The target is the endoribonuclease Nob1.

Target sequence: MLVLDTSAILSGKFFGSNIATSPKVIEEIKPKGHSWRLLEYMKSVGMEIVEPPEEAIKIVERAAEKTGDLANLSQTDIEVLALAYYLKATLLTDDYSMQNVARELSIKYKSIIEEGIKEKFYWIFKCKSCGKVFEKFHKICPICGGKIKRIKKD

Starting binder, a 66-residue minibinder: QNQFAFAYEAFELFDEMLEEGVGPEEALEEAVEIMREAVGEDEEMQEVVRRIVRILENAVREEEQQ

A model of the two together, with the target as the first chain:
Amino acid sequence: MLVLDTSAILSGKFFGSNIATSPKVIEEIKPKGHSWRLLEYMKSVGMEIVEPPEEAIKIVERAAEKTGDLANLSQTDIEVLALAYYLKATLLTDDYSMQNVARELSIKYKSIIEEGIKEKFYWIFKCKSCGKVFEKFHKICPICGGKIKRIKKD
Amino acid sequence: QNQFAFAYEAFELFDEMLEEGVGPEEALEEAVEIMREAVGEDEEMQEVVRRIVRILENAVREEEQQ
């Protein structure tokens, strides 16, 4: 099982369906827009949202004091660490302070950059008039005002 | 194919359409067309598209309630 911090959820990388996060991670993601829809998608494929027990939170806080990282960690970071501790799960984070505390508590951790797989864009857009290609959707060509069509990326 | 990367790009596409002034219902219809063309007959990815569509349908309802 993998426990995801906010950055892991927002990365757009695939980590499988055996994933979990804390309620405070959810609170950091605005309840609309792209980030929220990505979160909803992860929930639809089986991501669990689990409140860590208070005992685990206190253990993490004490470990963070010992490593000197407590001031660098948000309440959300502390909950994510506590959840990984409680579930005996692997933590996904690129945050060095979280990794330091994870090492102190013998929590396995992995880098988001190195762990996930991210594929390329699936569609691109071309102006029918001037031939310019765009990776972002445009209603009309920002260069010449011509009609935009979607093309499949090879 | 990476289904999370596909969902990421689909949600971004929908938002880009809204930013360009496309109405929410029209943006959903266009996004569905683009996604279905991209996945073709891949049954696993067709399920991914259905999950994305359900989420975007909720987003359309929220835009209409503002």
């Amino acid at each position: 099982m993998l426990v995801l911090d906010t950055s892991a959820i927002l990365s757009g990388k695939f980590f499988g369906s055996n994933i979990a996060t804390s309620p405070k991670v959810i609170e950091e993601i605005k309840p609309k827009g792209h980030s929220w829809r990505l979160l909803e998608y992860m929930k639809s494929v089986g991501m669990e949202i689990v409140e860590p027990p208070e005992e685990a939170i206190k253990i993490v806080e004490r470990a963070a004091e010992k490593t000197g990282d407590l001031a660098n960690l948000s309440q959300t970071d502390i909950e994510v660490l506590a959840l990984a501790y409680y579930l005996k799960a692997t933590l996904l984070t690129d945050d060095y302070s979280m990794q330091n505390v994870a090492r102190e508590l013998s929590i396995k951790y992995k880098s988001i950059i190195e762990e996930g797989i991210k594929e390329k864009f699936y569609w691109i857009f071309k102006c029918k008039s001037c031939g310019k290609v765009f990776e972002k959707f445009h209603k009309i060509c920002p260069i010449c005002g011509g009609k935009i069509k979607r093309i499949k990326k090879d | 194919q990476n289904q999370f990367a596909f969902a990421y790009e689909a949600f971004e596409l929908f938002d880009e359409m809204l930013e360009e002034g496309v109405g929410p219902e029209e943006a959903l219809e266009e996004a569905v067309e683009i996604m279905r063309e991209a996945v073709g007959e891949d049954e696993e990815m067709q399920e991914v598209v259905r999950r994305i569509v359900r989420i975007l349908e909720n987003a359309v309802r929220e835009e209409e309630q503002q």

All structures and binding outcomes here are predictions from modeled interfaces, and none has been measured.

## Variant 1: E9A

Summary for E9A: a predicted improvement over the starting design. In the binder's first helix, Glu9 lies against the target's Phe121, Tyr122 and Trp123. Alanine gives up Tyr122 but keeps the other two, which suggests that this aromatic patch suits a small nonpolar group better than a long, charged one. The variant becomes the template, the best design so far and the base for the next substitution.

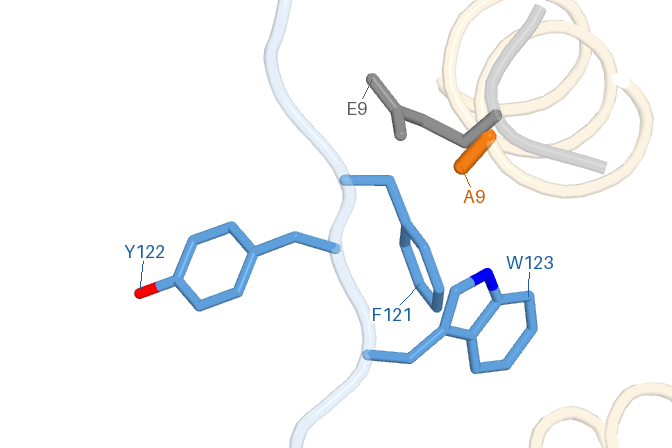
E9A near the target's Phe121, Tyr122 and Trp123, with the old side chain in gray, the new one in orange and target residues in blue. These views use one predicted model apiece and draw its polar contacts as dashes; a bond that most other predictions lack is treated as absent in the text.

## Variant 2: Y8W

Honestly, the Y8W mutant looks like a step backward in predicted binding. The binder's Tyr8 touches the target's Gly12, His34 and Leu38, with a backbone hydrogen bond to His34. Tryptophan has the same neighbors but loses that bond, perhaps because its larger ring shifts the fit. The template keeps tyrosine.

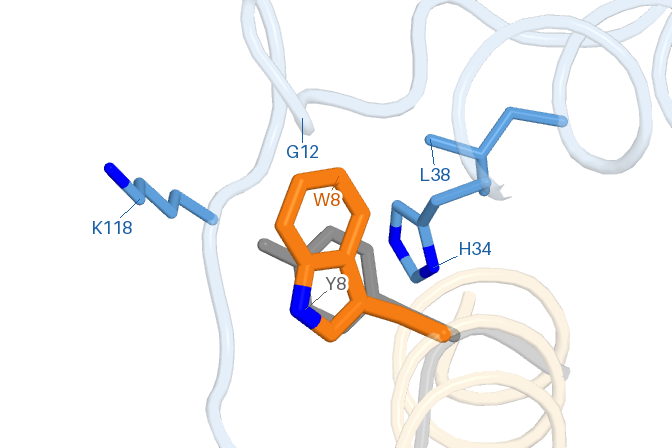
Y8W with the target's Gly12, His34 and Leu38.

## Variant 3: Y8D and E62Q

For the binder carrying Y8D and E62Q, the predicted association with the target is favored over the template. Asp8 lets go of the target's Gly12, but hydrogen-bonds to His34 and still rests against Leu38. In the binder's third helix, Glu62 only grazes the target's Pro31, whereas Gln62 hydrogen-bonds to its backbone. Either change could be responsible, and both go into the template.

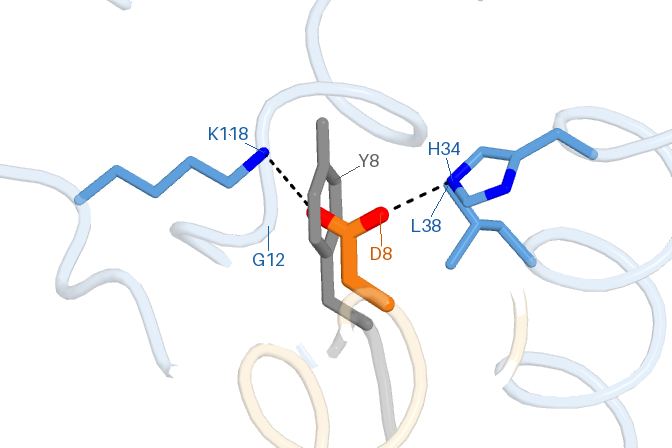
Y8D with the target's Gly12, His34 and Leu38.

## Variant 4: D8L

Variant D8L behaves as a compromised binder in the prediction. Leucine sits against the target's His34 and Leu38, but its hydrocarbon side chain cannot replace aspartate's hydrogen bond to the histidine. Tryptophan also lacks a bond there, so that polar link probably matters more than extra nonpolar surface. Asp8 stays.

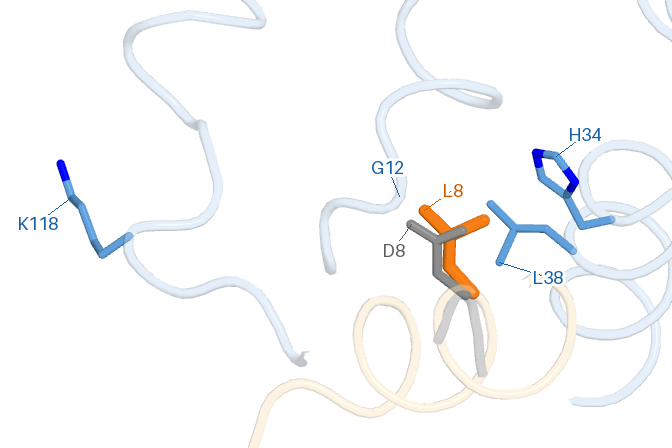
D8L beside the target's Gly12, His34 and Leu38.

## Variant 5: I34A and M35Q

Summary for I34A with M35Q: a predicted setback. Both binder positions lie in the second helix and touch the target's Trp123. Ala34 still reaches Trp123 and Arg150, with less side chain to offer, while Gln35 only brushes the tryptophan. The binder's Phe6 and Ala9 also lose interactions with Trp123. Thinner nonpolar cover on that residue is a likely cause, and the pair is dropped.

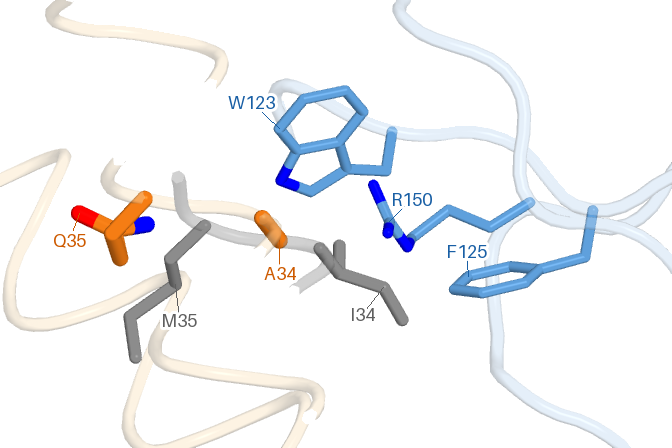
I34A and M35Q near the target's Trp123, Phe125 and Arg150.

## Variant 6: E16D and V48A

Honestly, the E16D and V48A mutant looks like an improvement in predicted binding. In the first helix, Asp16 stays against the target's Lys136 but lacks glutamate's hydrogen bond to the Phe137 backbone. In the third, Ala48 retreats from the target's Tyr41. Those losses do not explain the gain, though elsewhere the binder's Phe4 picks up the target's Leu10, and its Arg51 bonds to the Ser44 backbone. Both substitutions join the template.

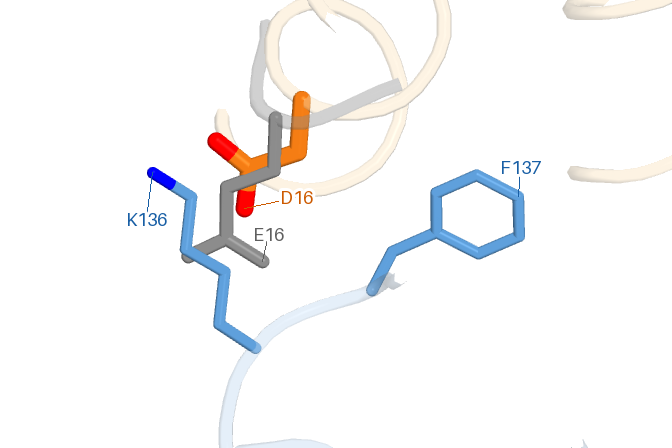
E16D with the target's Lys136 and Phe137.

## Variant 7: A38K and I55L

For the binder carrying A38K and I55L, the predicted association is strongly disfavored relative to the template. Lys38, in the second helix, reaches the target's Phe121, Trp123 and Lys153 backbone, where alanine has only faint contacts. In the third helix, Leu55 keeps isoleucine's contacts with the target's Glu40 and Tyr41 but loses Arg37, as does the binder's Phe14. Looser packing around Arg37 could be to blame, or an added positive charge near a basic stretch of target. Neither substitution is kept.

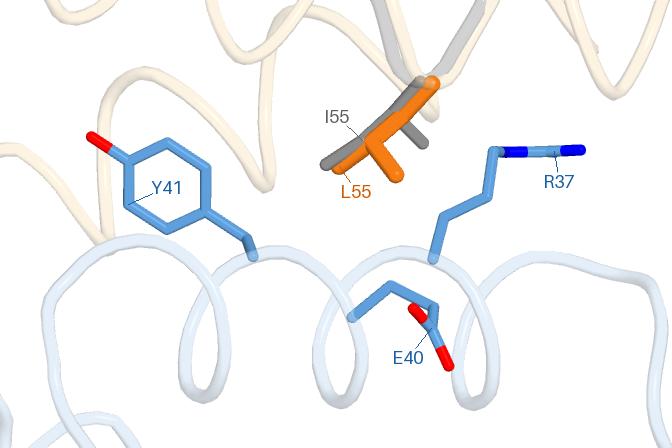
I55L with the target's Arg37, Glu40 and Tyr41.

## Variant 8: F4M and D16Q

Variant F4M with D16Q is predicted to be a weaker binder. Phe4, early in the first helix, nestles among the target's Leu10, Gly12, Leu38 and Met42. Methionine trades the first two for Phe14 and Tyr41. Gln16 bonds to the target's Phe137 backbone but leaves Lys136, and the binder's Glu20 loses its backbone bond to Lys139. Losing either the rigid ring or the negative charge may hurt, and the template is unchanged.

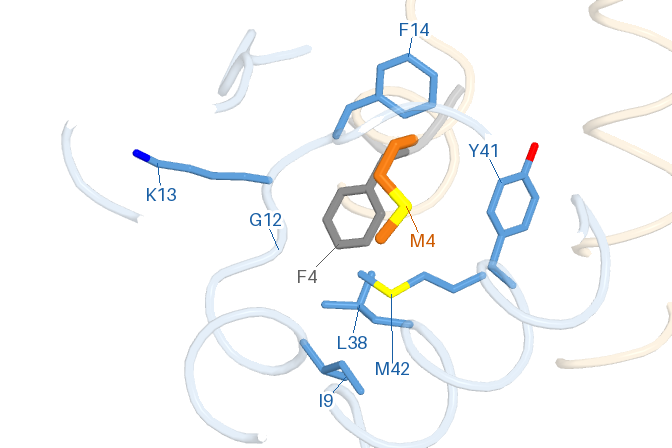
F4M among target residues including Gly12, Phe14, Leu38, Tyr41 and Met42.

## Variant 9: D8S and A48V

Summary for D8S with A48V: a setback in predicted binding. Serine preserves the hydrogen bond to the target's His34 but no longer touches Leu38. Val48 restores contact with the target's Tyr41, while the Leu10 contact and Ser44 backbone bond gained in variant 6 disappear. This hints that a small residue at binder position 48 helps its neighbors settle, although serine may share the blame. Asp8 and Ala48 remain.

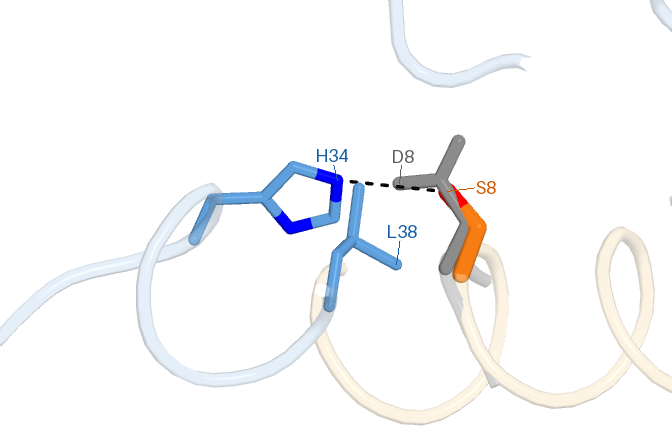
D8S with the target's His34 and Leu38.

## Variant 10: L13F and E37Y

Honestly, the L13F and E37Y mutant looks like a step backward in the model. The binder's Leu13, midway along the first helix, touches the target's Trp123, Phe125 and Phe137. Phenylalanine is larger yet misses Trp123. In the second helix, Tyr37 gives up glutamate's salt bridge to the target's Arg150 for a glancing contact with Lys152. Both losses are plausible costs, and the pair is set aside.

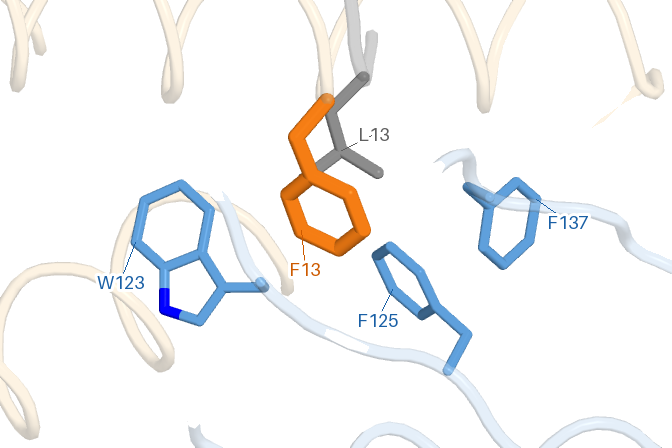
L13F with the target's Trp123, Phe125 and Phe137.

## Variant 11: F6Y and D16E

For the binder carrying F6Y and D16E, the modeled association is disfavored relative to the template. In the first helix, Phe6 touches the target's Phe121 and Trp123, whereas tyrosine keeps only Phe121. Glu16 merely skims the target's Lys136 and Phe137, and the binder's Glu20 again loses its bond to Lys139. New salt bridges to the target's Lys120 and Arg150 apparently cannot compensate, so the template stands.

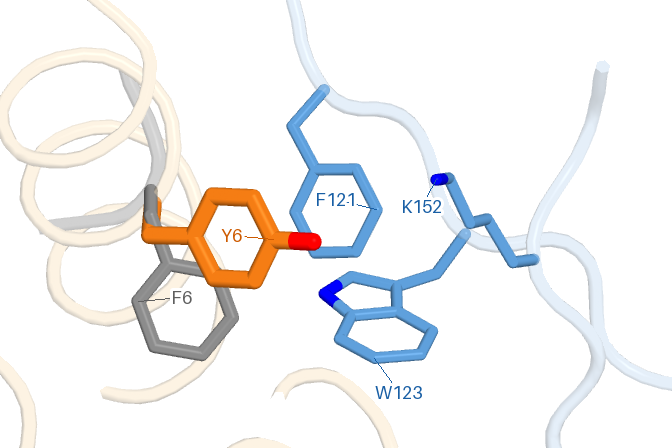
F6Y near the target's Phe121, Trp123 and Lys152.

## Variant 12: E19P and L56T

Variant E19P with L56T behaves much like the template in predicted binding. Proline, late in the first helix, removes Glu19's salt bridge to the target's Lys136. In the third helix, threonine loses Leu56's faint touch on the target's Arg37. Both interactions seem dispensable, at least in this combination, but there is no gain to carry forward.

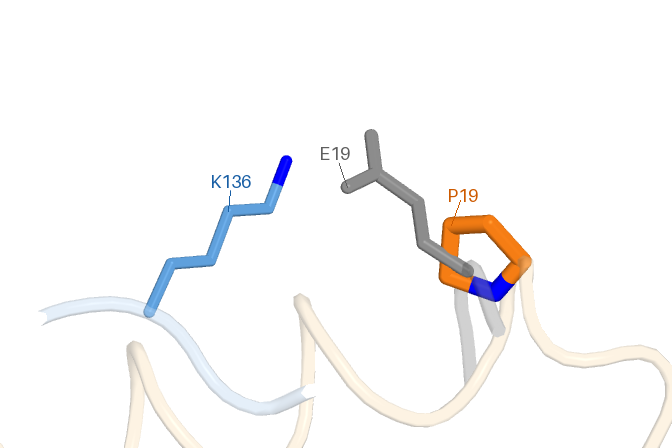
E19P beside the target's Lys136.

## Variant 13: L13D and M35L

Summary for L13D with M35L: a large predicted setback. Asp13 forms a salt bridge with the target's Arg150, but abandons leucine's packing against Trp123, Phe125 and Phe137. Leu35 also loses methionine's contact with Trp123. An ion pair is probably a poor trade for so much nonpolar contact, though the cost cannot be divided between the substitutions. Both are discarded.

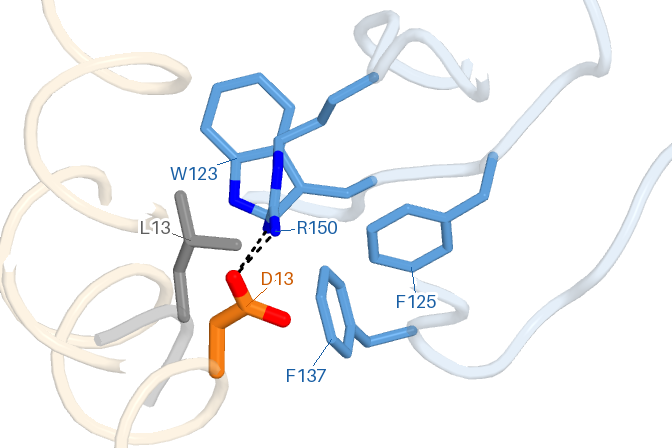
L13D with the target's Trp123, Phe125, Phe137 and Arg150.

## Variant 14: E41D

Honestly, the E41D mutant looks like a wash in predicted binding. This binder position sits in the loop between the second and third helices, and neither acid makes lasting contact with the target. Shortening it while keeping the charge would be expected to matter little. The template retains Glu41.

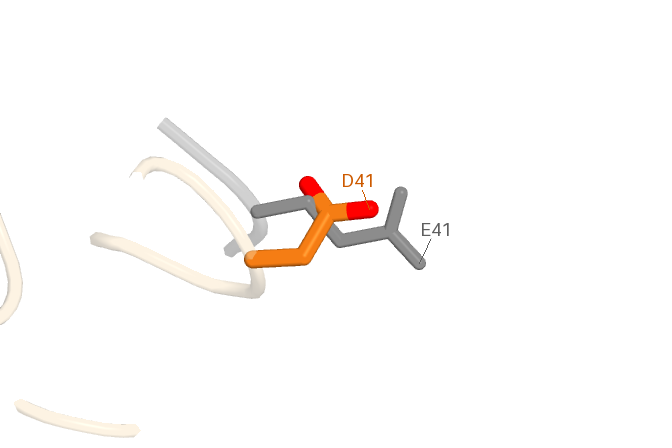
E41D, with no target residue close enough to draw.

## Variant 15: E12S

For the binder carrying E12S, the predicted association is on par with the template. Glutamate and serine, in the first helix, each only graze the target's His34. Neither length nor charge seems important at this fringe position, and Glu12 stays.

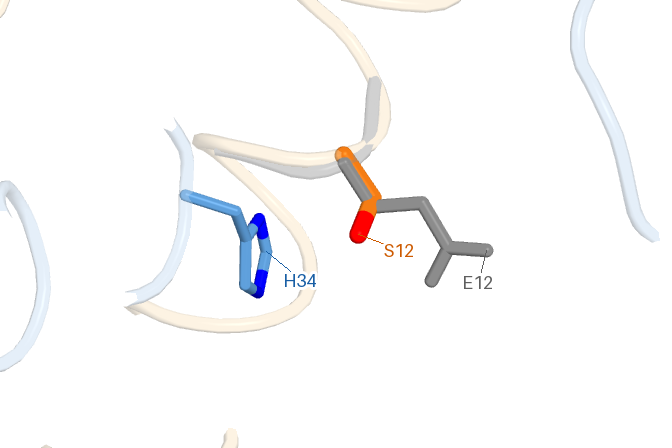
E12S near the target's His34.

## Variant 16: A9M and A38E

Variant A9M with A38E comes out as a compromised binder in the model. Met9 reaches the target's Tyr122, as the original glutamate does, but lacks the backbone hydrogen bond that Ala9 makes to Trp123 in the current template. Glu38 puts an acidic side chain against that same tryptophan. The result fits a preference for a small residue at binder position 9, without isolating it. Both alanines are retained.

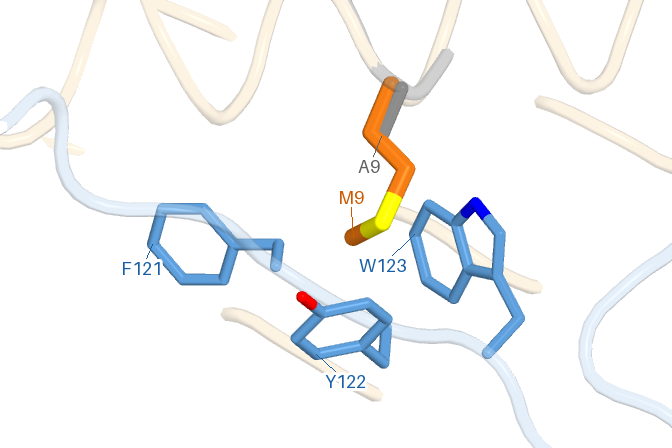
A9M with the target's Phe121, Tyr122 and Trp123.

## Variant 17: F4R and A59V

Summary for F4R with A59V: a severe predicted setback. The model finds no reliable placement for this binder, so its contacts cannot be read. Arginine would bring a charge to the nonpolar site that Phe4 fills beside the target's Leu10, Leu38 and Met42. That is a more obvious suspect than enlarging Ala59, a third-helix residue that just brushes the target's Arg37, but it remains an inference. Neither change is adopted.

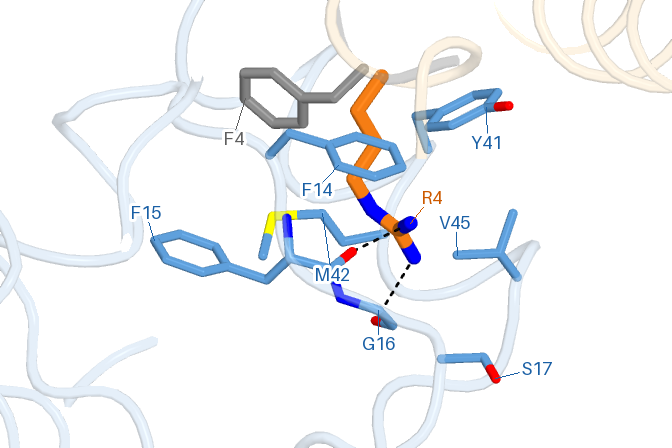
F4R near target residues including Phe14, Tyr41, Met42 and Val45.

## Variant 18: E20L and I34R

Honestly, the E20L and I34R mutant looks like a step backward for predicted binding. At the end of the first helix, Leu20 keeps the target's Phe137 but loses glutamate's contact with His138 and its bond to the Lys139 backbone. The binder's Arg34 touches Trp123 and Phe125 but leaves Arg150, possibly through charge repulsion. Either change could account for the decline, and the template is kept.

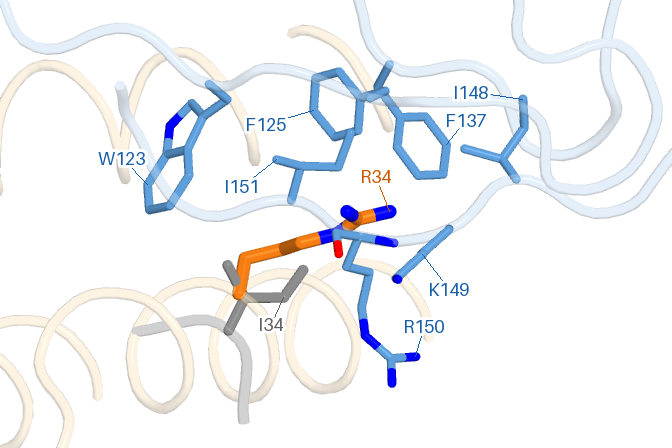
I34R among target residues including Trp123, Phe125, Phe137 and Arg150.

## What Nob1 wants from a binder

The best design is variant 6, which carries Y8D, E9A, E16D, V48A and E62Q. It is predicted to bind far better than the starting design, with a confidently modeled interface.

Final sequence: QNQFAFADAAFELFDDMLEEGVGPEEALEEAVEIMREAVGEDEEMQEAVRRIVRILENAVRQEEQQ

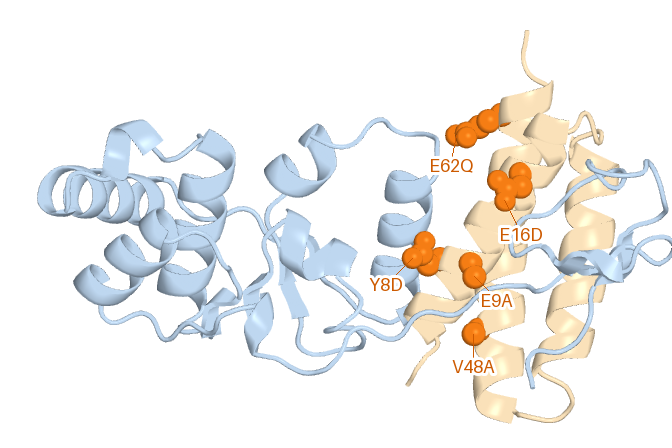
The final complex, with the target in pale blue, the binder in pale orange and side chains that differ from the start as orange spheres.

The predictions favor nonpolar cover on two target surfaces, though much of the evidence comes from paired substitutions. Around the target's Leu38, Tyr41 and Met42, they favor an aromatic residue at binder position 4, supported by the binder's Phe11, Ile52 and Ile55. Around the target's Phe121, Trp123, Phe125 and Phe137, they favor the binder's Phe6, Leu13, Ile34 and Met35. Small size seems to suit binder position 9, and more tentatively positions 38 and 48.

Among polar contacts, the best supported is the binder's Asp8, which bonds to the target's His34 while touching Leu38. The favored design also places Asp16 against the target's Lys136, Glu20 at the Lys139 backbone and Glu37 in a salt bridge with Arg150. Binder positions 12 and 41 tolerate the changes tried, as do 19 and 56 together.

The predictions argue against charges at binder positions 4, 13 and 34, bulky residues at position 8 that forfeit the bond to His34, and changes that strip packing from the target's Trp123.